Side-chain changes in a minibinder against pyrroloquinoline quinone biosynthesis protein D

A histidine, set in a strand between an arginine and an aspartate, marked the binding site on pyrroloquinoline quinone biosynthesis protein D from Paracoccus sanguinis. The binder was a 68-residue miniprotein. All structures and binding effects described here, however plausible, were computed and not measured.

Target sequence: MSAALTDDGRATAGRADPSTASPAQAQPPAAGPGMGVTDRPVLPRGVRLHDDRVRGTKVLLGPETALMLDEIGAAIIAEIDGRRDVAEIGAALAGRYGADLDEVLPDIVEFLADMAGRRLVDQA

Starting binder sequence: QPNPEGELTMYELFSGYTPEDIKEFVEENDSAYEYYYALKYVKNNVKDEEEKEELMTAIYKIAAEKLQ

A model of the two together, with the target as the first chain:
């Protein structure tokens, strides 16, 4: 997921600090939509995946903006159907790409949480 | 604020599109915002008046059909 933005003034080369990674903690949402493995993502009305043949990329179209996606981000969005939860989507993607679910699921969660923060993905 | 990396306005999205690309975009999408921004882009950026009128008419017709 190359779309991570560093608006908080952090160096872009830095990785996420693993010392703040916590196991799944039952903590109520306090700030806005997160995205956990049991949530069911859905594309809001007016948001869709568009194949931008001019640039040779996929873009996620919102009402007023478009977000360029790499191959993995586009694959994640393409799996959203409003019925499966994040864990199920992750399992499907891990199987398709021959990847270990435990390795890819955190990245998928992080990507979907980023999209939710941009209001490009909602929870059903 | 500057646009985040990878994020485009709809205006920026259209900047490399030919008229055929714009028609195809409008036909593939069904949001009023997408029609509005396509019309706005064409009105402001297509210099040939005959091409502009033809393209705006095509976009308007597509939007009108989908609103019914």
């Amino acid at each position: 997921m190359s779309a991570a933005l560093t608006d908080d003034g952090r160096a872009t080369a830095g990785r996420a600090d693993p010392s703040t990674a916590s196991p799944a903690q039952a903590q109520p949402p306090a700030a806005g939509p997160g995205m956990g493995v049991t949530d069911r993502p859905v594309l809001p009305r007016g948001v869709r995946l568009h194949d931008d043949r001019v640039r040779g990329t996929k873009v996620l179209l919102g009402p007023e903006t478009a977000l360029m996606l790499d191959e993995i981000g586009a694959a994640i969005i393409a799996e959203i159907d409003g019925r499966r939860d994040v864990a199920e989507i992750g399992a499907a993607l891990a199987g398709r790409y021959g990847a270990d679910l435990d390795e890819v699921l955190p990245d998928i969660v992080e990507f979907l949480a980023d999209m939710a923060g941009r209001r490009l993905v909602d929870q059903a | 604020q500057p646009n985040p990396e990878g994020e485009l306005t709809m205006y920026e999205l259209f900047s490399g599109y030919t008229p055929e690309d714009i028609k195809e975009f409008v036909e593939e999408n069904d949001s009023a915002y997408e029609y509005y921004y396509a019309l706005k882009y064409v009105k402001n950026n297509v210099k040939d008046e005959e091409e502009k009128e033809e393209l705006m008419t095509a976009i308007y017709k597509i939007a009108a059909e989908k609103l019914q």

In the starting model, binder Gly6 and Leu8 paired through their backbones with target Met68 and Ala66. The binder's first helix lay against target Arg55 and Glu64 to Ala66, and its second against target Arg48, His50, Val54 and Leu61. Each step was made on the incumbent, the best design up to that point, and compared with it.

Step 1. L8Y and M10L were modeled together and appeared to impair binding. Binder Leu8 had paired with the target strand and rested on target Met68, while binder Met10, in the first helix, had lain against target Glu64 and Thr65. The variant had no reliable pose, so any crowding by tyrosine or branched leucine remained conjecture. Both changes were dropped.

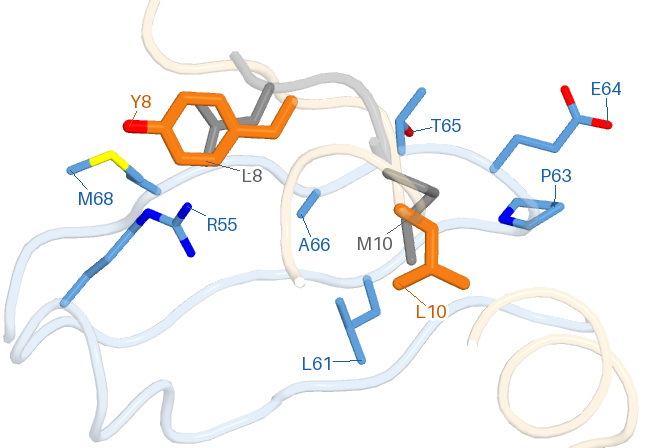
L8Y and M10L near target Glu64, Thr65, Ala66 and Met68, with old side chains in gray, new ones in orange and target residues in blue. Dashes in these pictures mark polar contacts in a single prediction; only those that persist from model to model count as bonds in the text.

Step 2. The pair L13F and S31L was predicted to outperform the incumbent by a wide margin. In the first helix, binder Leu13 had packed against target Ala66. Phe13 kept that contact and the backbone hydrogen bond to target Arg55, and also reached target Asp52, Val59 and Leu61, suggesting that the ring filled a largely nonpolar patch more completely. Binder loop position 31 made no lasting contact either way. The pose shifted, bringing binder Thr57, Tyr60 and Lys61 of the fourth helix onto target Pro63 and Glu64, while binder Tyr33 left Pro63 and binder Tyr17 lost its bond to target His50. This variant became the incumbent.

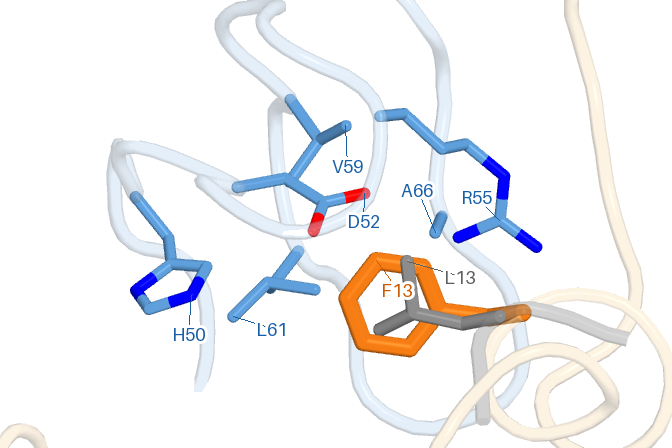
L13F among target His50, Asp52, Arg55, Val59, Leu61 and Ala66.

Step 3. M10N with K61E was evaluated, and the prediction was strongly unfavorable. Binder Asn10 preserved the methionine's contacts and added a hydrogen bond to the backbone of target Thr65. Binder Lys61, however, had formed a salt bridge with target Glu64, whereas Glu61 made no lasting contact, plausibly because like charges repel. The pose moved, and binder Thr57 and Tyr60 also disengaged. Neither change was kept.

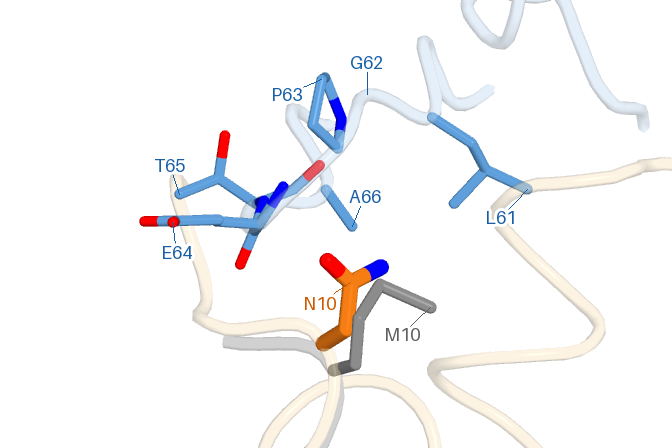
M10N beside target Pro63, Glu64, Thr65 and Ala66.

Step 4. When P2N and E50K were modeled, binding appeared essentially unaffected. In the binder's N-terminal loop, Pro2 had only grazed target Gly9, and Asn2 lay against target Arg118. Binder position 50, in the fourth helix, had no lasting contact with either charge, and binder Gln68 left target Arg45. The incumbent stayed.

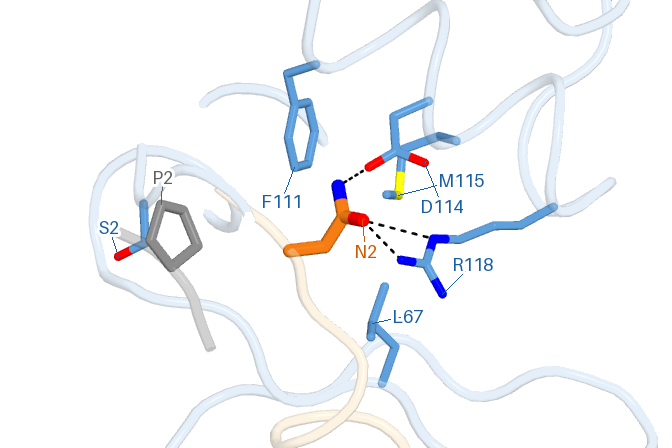
P2N near target Phe111, Asp114, Met115 and Arg118, with the old binder superposed on the new pose.

Step 5. The set E7P, S15R, Y17Q and E28P was predicted to fall far below the incumbent. Binder Glu7 and Glu28 had formed salt bridges with target Arg118 and Arg53, respectively. Binder Tyr17, in a loop, had bonded to target Asp52 and covered Val54, while binder Ser15 had only brushed target Arg55. No dependable pose emerged. Proline lacks a backbone NH and could have disturbed both the strand and the second helix, but the causes were inseparable, and the set was discarded.

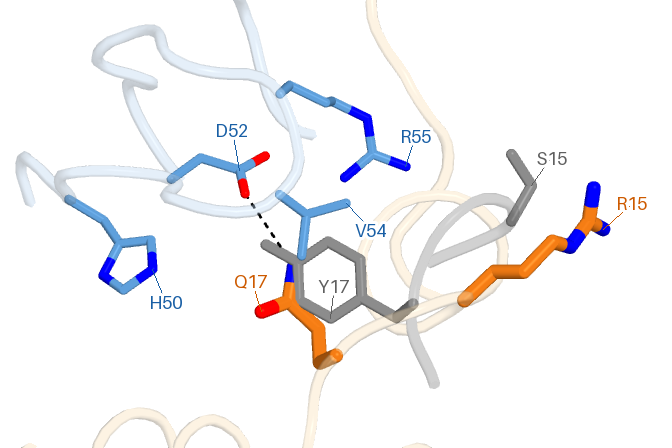
Y17Q and S15R near target His50, Asp52, Val54 and Arg55.

Step 6. For G16A with N29H, the computed effect on binding was favorable. In the second helix, binder His29 retained the asparagine's side-chain hydrogen bonds to target Arg48 and His50, gave up a backbone bond to Arg48, and now packed against His50 as well. Binder Phe13 and Tyr17 also engaged His50, although binder Leu8 slipped off target Met68. Binder Ala16, like the glycine, scarcely met target Val54 and Arg55, but may have steadied the first helix. Both changes were carried forward.

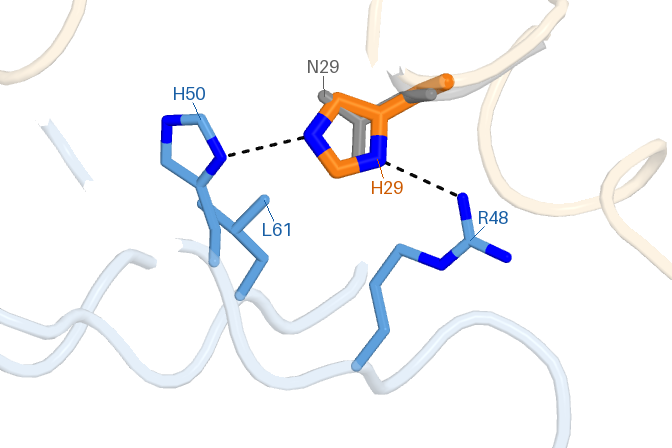
N29H beside target Arg48, His50 and Leu61.

Step 7. Modeled together, T57V and Y60L appeared to impair binding severely. Binder Thr57 had rested on target Glu64 and binder Tyr60 on target Pro63, and neither replacement held a contact. The pose shifted, and the salt bridge from binder Lys61 was lost. Aromatic rings pack well against proline, so losing the tyrosine may have loosened the fourth helix from this loop. The pair was set aside.

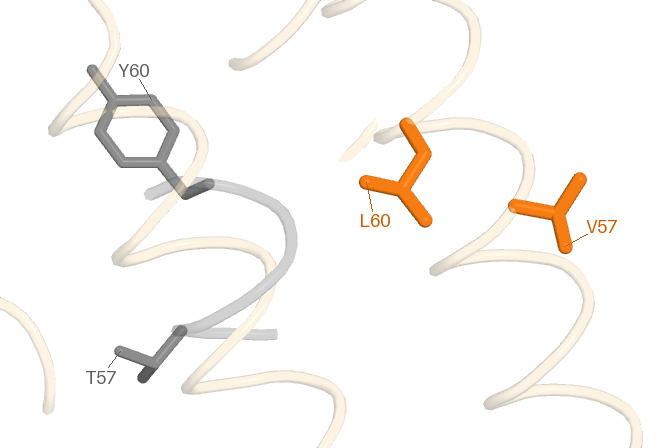
Y60L and T57V, with the old binder superposed on the new pose and no target residue close enough to be drawn.

Step 8. The pair H29P and K61F was predicted to underperform the incumbent badly. Binder Pro29 kept none of the histidine's contacts with target Arg48 and His50, and binder Phe13 and Tyr17 also lost His50 as the pose moved. Binder Phe61 packed against target Pro63 but could not replace the salt bridge to Glu64. Either loss could have accounted for the result, and the incumbent stood.

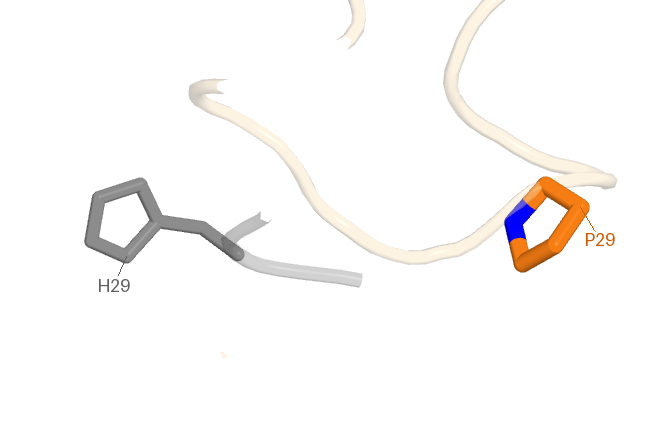
H29P, with the old binder superposed on the new pose and no target residue near enough to appear.

Step 9. Y17D with H29Q was assessed, and the prediction was markedly unfavorable. Both original binder rings had hydrogen-bonded to target His50, and Tyr17 had also covered target Asp52 and Val54. The variant could not be placed with confidence. An aspartate near target Asp52 might have been repelled, and glutamine offered no ring to pack with. Neither change was retained.

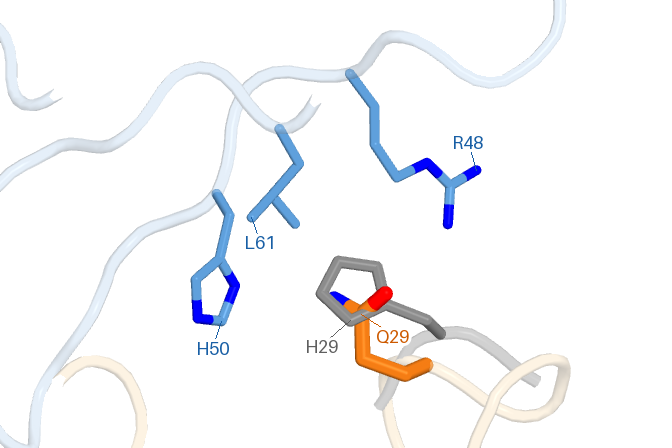
H29Q near target Arg48, His50 and Leu61, with the variant superposed on the earlier design's pose.

Step 10. In the model, E28Q and T57Y appeared to weaken binding greatly. Binder Gln28 traded the salt bridge with target Arg53 for a hydrogen bond to target His50. Binder Tyr57 packed against target Glu64, as threonine had, and also bonded to it, but binder Lys61 lost its hold on that residue. The new hydrogen bonds apparently did not compensate for the lost charge pairs, and the changes were dropped.

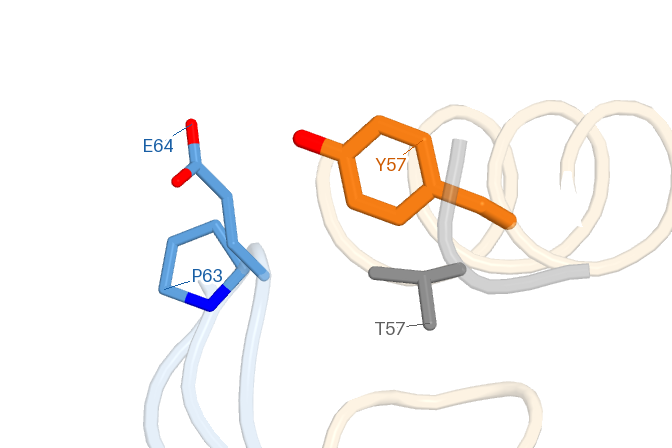
T57Y beside target Pro63 and Glu64.

Step 11. The pair Y17F and K61R was predicted to roughly match the incumbent. Binder Phe17 still covered target Val54, although it lost the hydrogen bonds to target His50 and Asp52 and the packing on Asp52. Binder Arg61 reproduced the lysine's salt bridge to target Glu64. The tyrosine hydroxyl thus seemed dispensable, unless arginine offset its loss. The incumbent was kept.

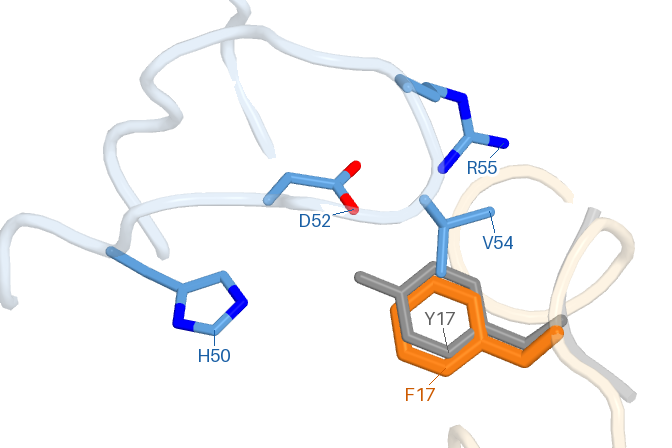
Y17F near target His50, Asp52, Val54 and Arg55.

Step 12. For Y17N with K61N, the computed verdict was strongly unfavorable. Binder Asn17 hardly reached target Val54, and binder Asn61 only skimmed target Pro63 and Glu64. Set against the previous step, this suggested that the ring at 17, the long positive side chain at 61, or both were needed. Neither change was adopted.

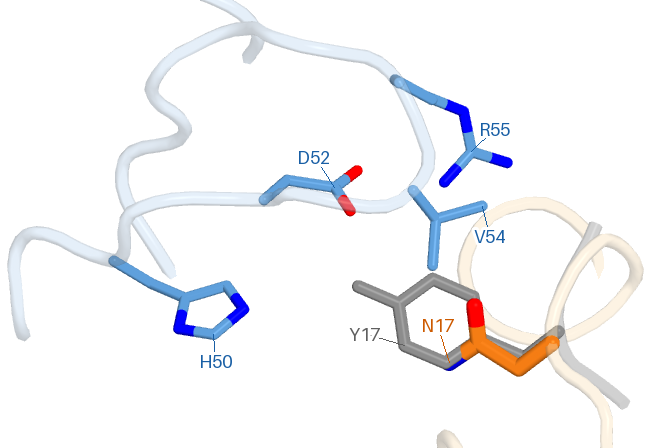
Y17N near target His50, Asp52, Val54 and Arg55.

Step 13. E5K, P19D, D21Q and L31M were modeled together and appeared to enhance binding. In the second helix, binder Gln21 lay on target Val54 as the aspartate had, and binder positions 5, 19 and 31 made no lasting contact before or after. Binder Leu67 gained a backbone hydrogen bond to target Arg45. The contacts at the changed positions did not explain the improvement. All four changes entered the incumbent.

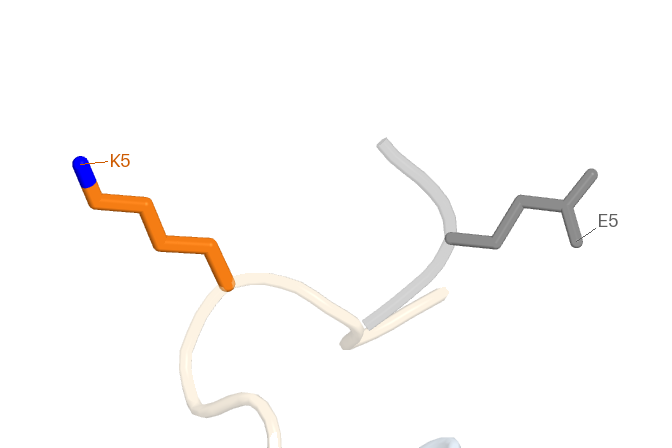
E5K, with the old binder superposed on the new pose and no target residue within drawing range.

Step 14. The set T9D, F13Q, H29S and T57Y was predicted to trail the incumbent by far. Binder Phe13 had spanned target His50, Asp52, Val59, Leu61 and Ala66, and binder His29 had packed against target Arg48 and His50. At target Glu64, binder Thr57 had packed and binder Thr9 had made only glancing contact. No credible pose remained. Replacing both rings with smaller polar groups was a likely cause, though not an isolated one, and the set was rejected.

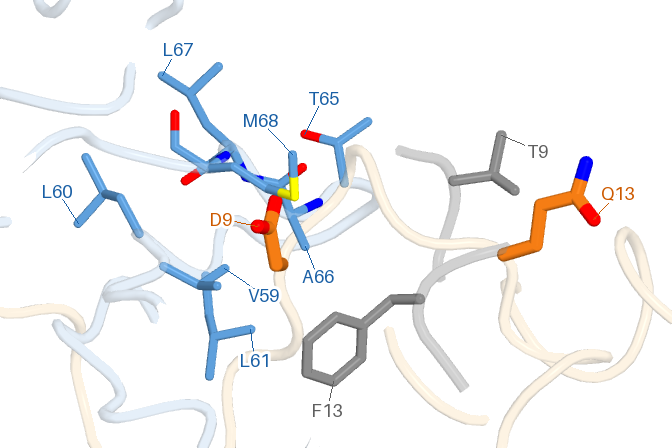
F13Q and T9D near target Val59, Leu61, Thr65 and Ala66, with the variant superposed on the earlier design's pose.

Step 15. P2N with N3S was evaluated, and the predicted effect was about neutral. Neither position in the binder's N-terminal loop held a lasting contact before or after, consistent with a tolerant segment. The incumbent remained.

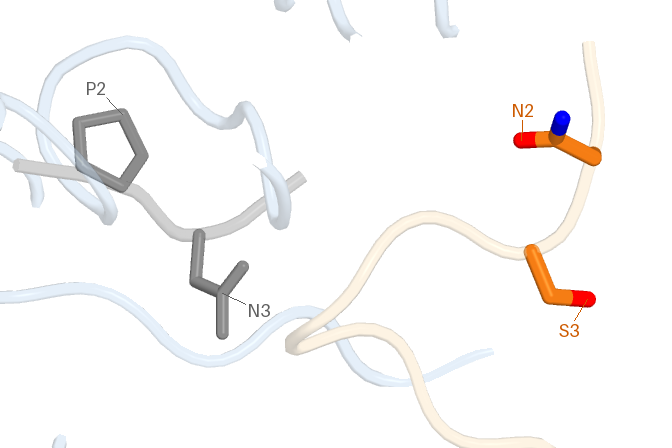
P2N and N3S, with the old binder superposed on the new pose and no target residue close enough to be shown.

Step 16. Modeling of Q1M and Y60L indicated greatly impaired binding. Binder Met1 lacked the backbone hydrogen bond that Gln1 had made to target Asp70, and binder Leu60 barely reached target Pro63. Binder Leu67 also lost its bond to target Arg45. As in step 7, loss of the tyrosine was a plausible cause, but Y60L was never tested alone. The changes were discarded.

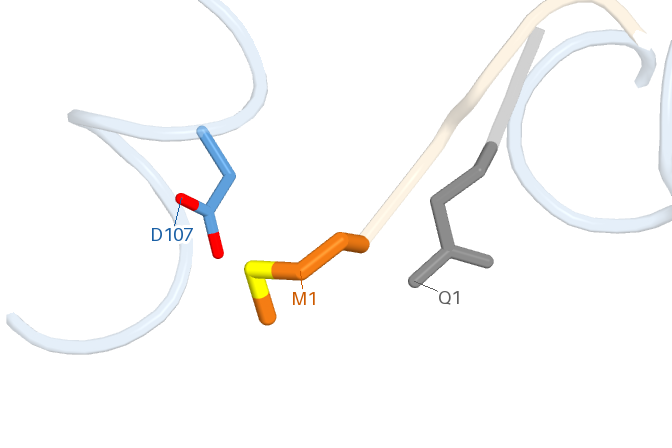
Q1M near target Asp107, with the old binder superposed on the new pose.

The best design overall came from step 13 and carried E5K, L13F, G16A, P19D, D21Q, N29H and S31M relative to the start. It was predicted to bind far better than the starting binder, with a confidently modeled interface.

Final binder sequence: QPNPKGELTMYEFFSAYTDEQIKEFVEEHDMAYEYYYALKYVKNNVKDEEEKEELMTAIYKIAAEKLQ

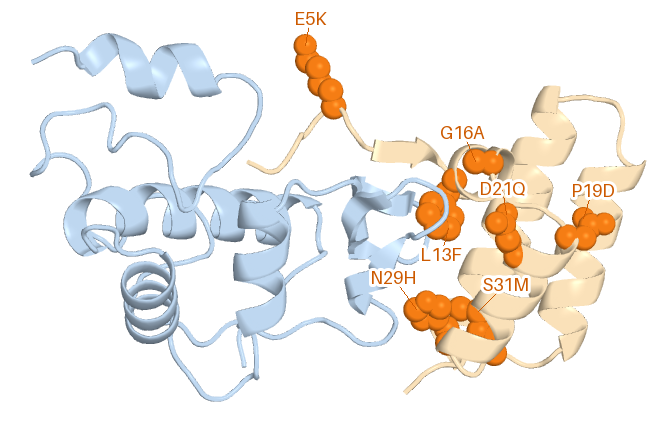
The final complex, with the target in pale blue, the binder in pale orange and side chains that differ from the start as orange spheres.

Because changes always came in groups, the preferences of this target were inferences. The predictions favored a cluster of binder rings around target His50: phenylalanine at 13 reaching Val59, Leu61 and Ala66, tyrosine or phenylalanine at 17 over Val54, and histidine at 29 against Arg48, alongside the unchanged Phe25. At the target's Pro63 and Glu64 loop, they favored binder Tyr60 on the proline and lysine or arginine at 61 for the glutamate, with threonine retained at 57. They also favored keeping the strand pairing of binder Gly6 and Leu8, the packing of binder Met10, and binder glutamates at 7 and 28, which had paired with target Arg118 and Arg53. Binder positions 2, 3 and 50 appeared tolerant. The predictions argued against small polar replacements for the rings, prolines in the contacting strand or second helix, loss of positive charge at 61, and trading salt bridges for neutral hydrogen bonds.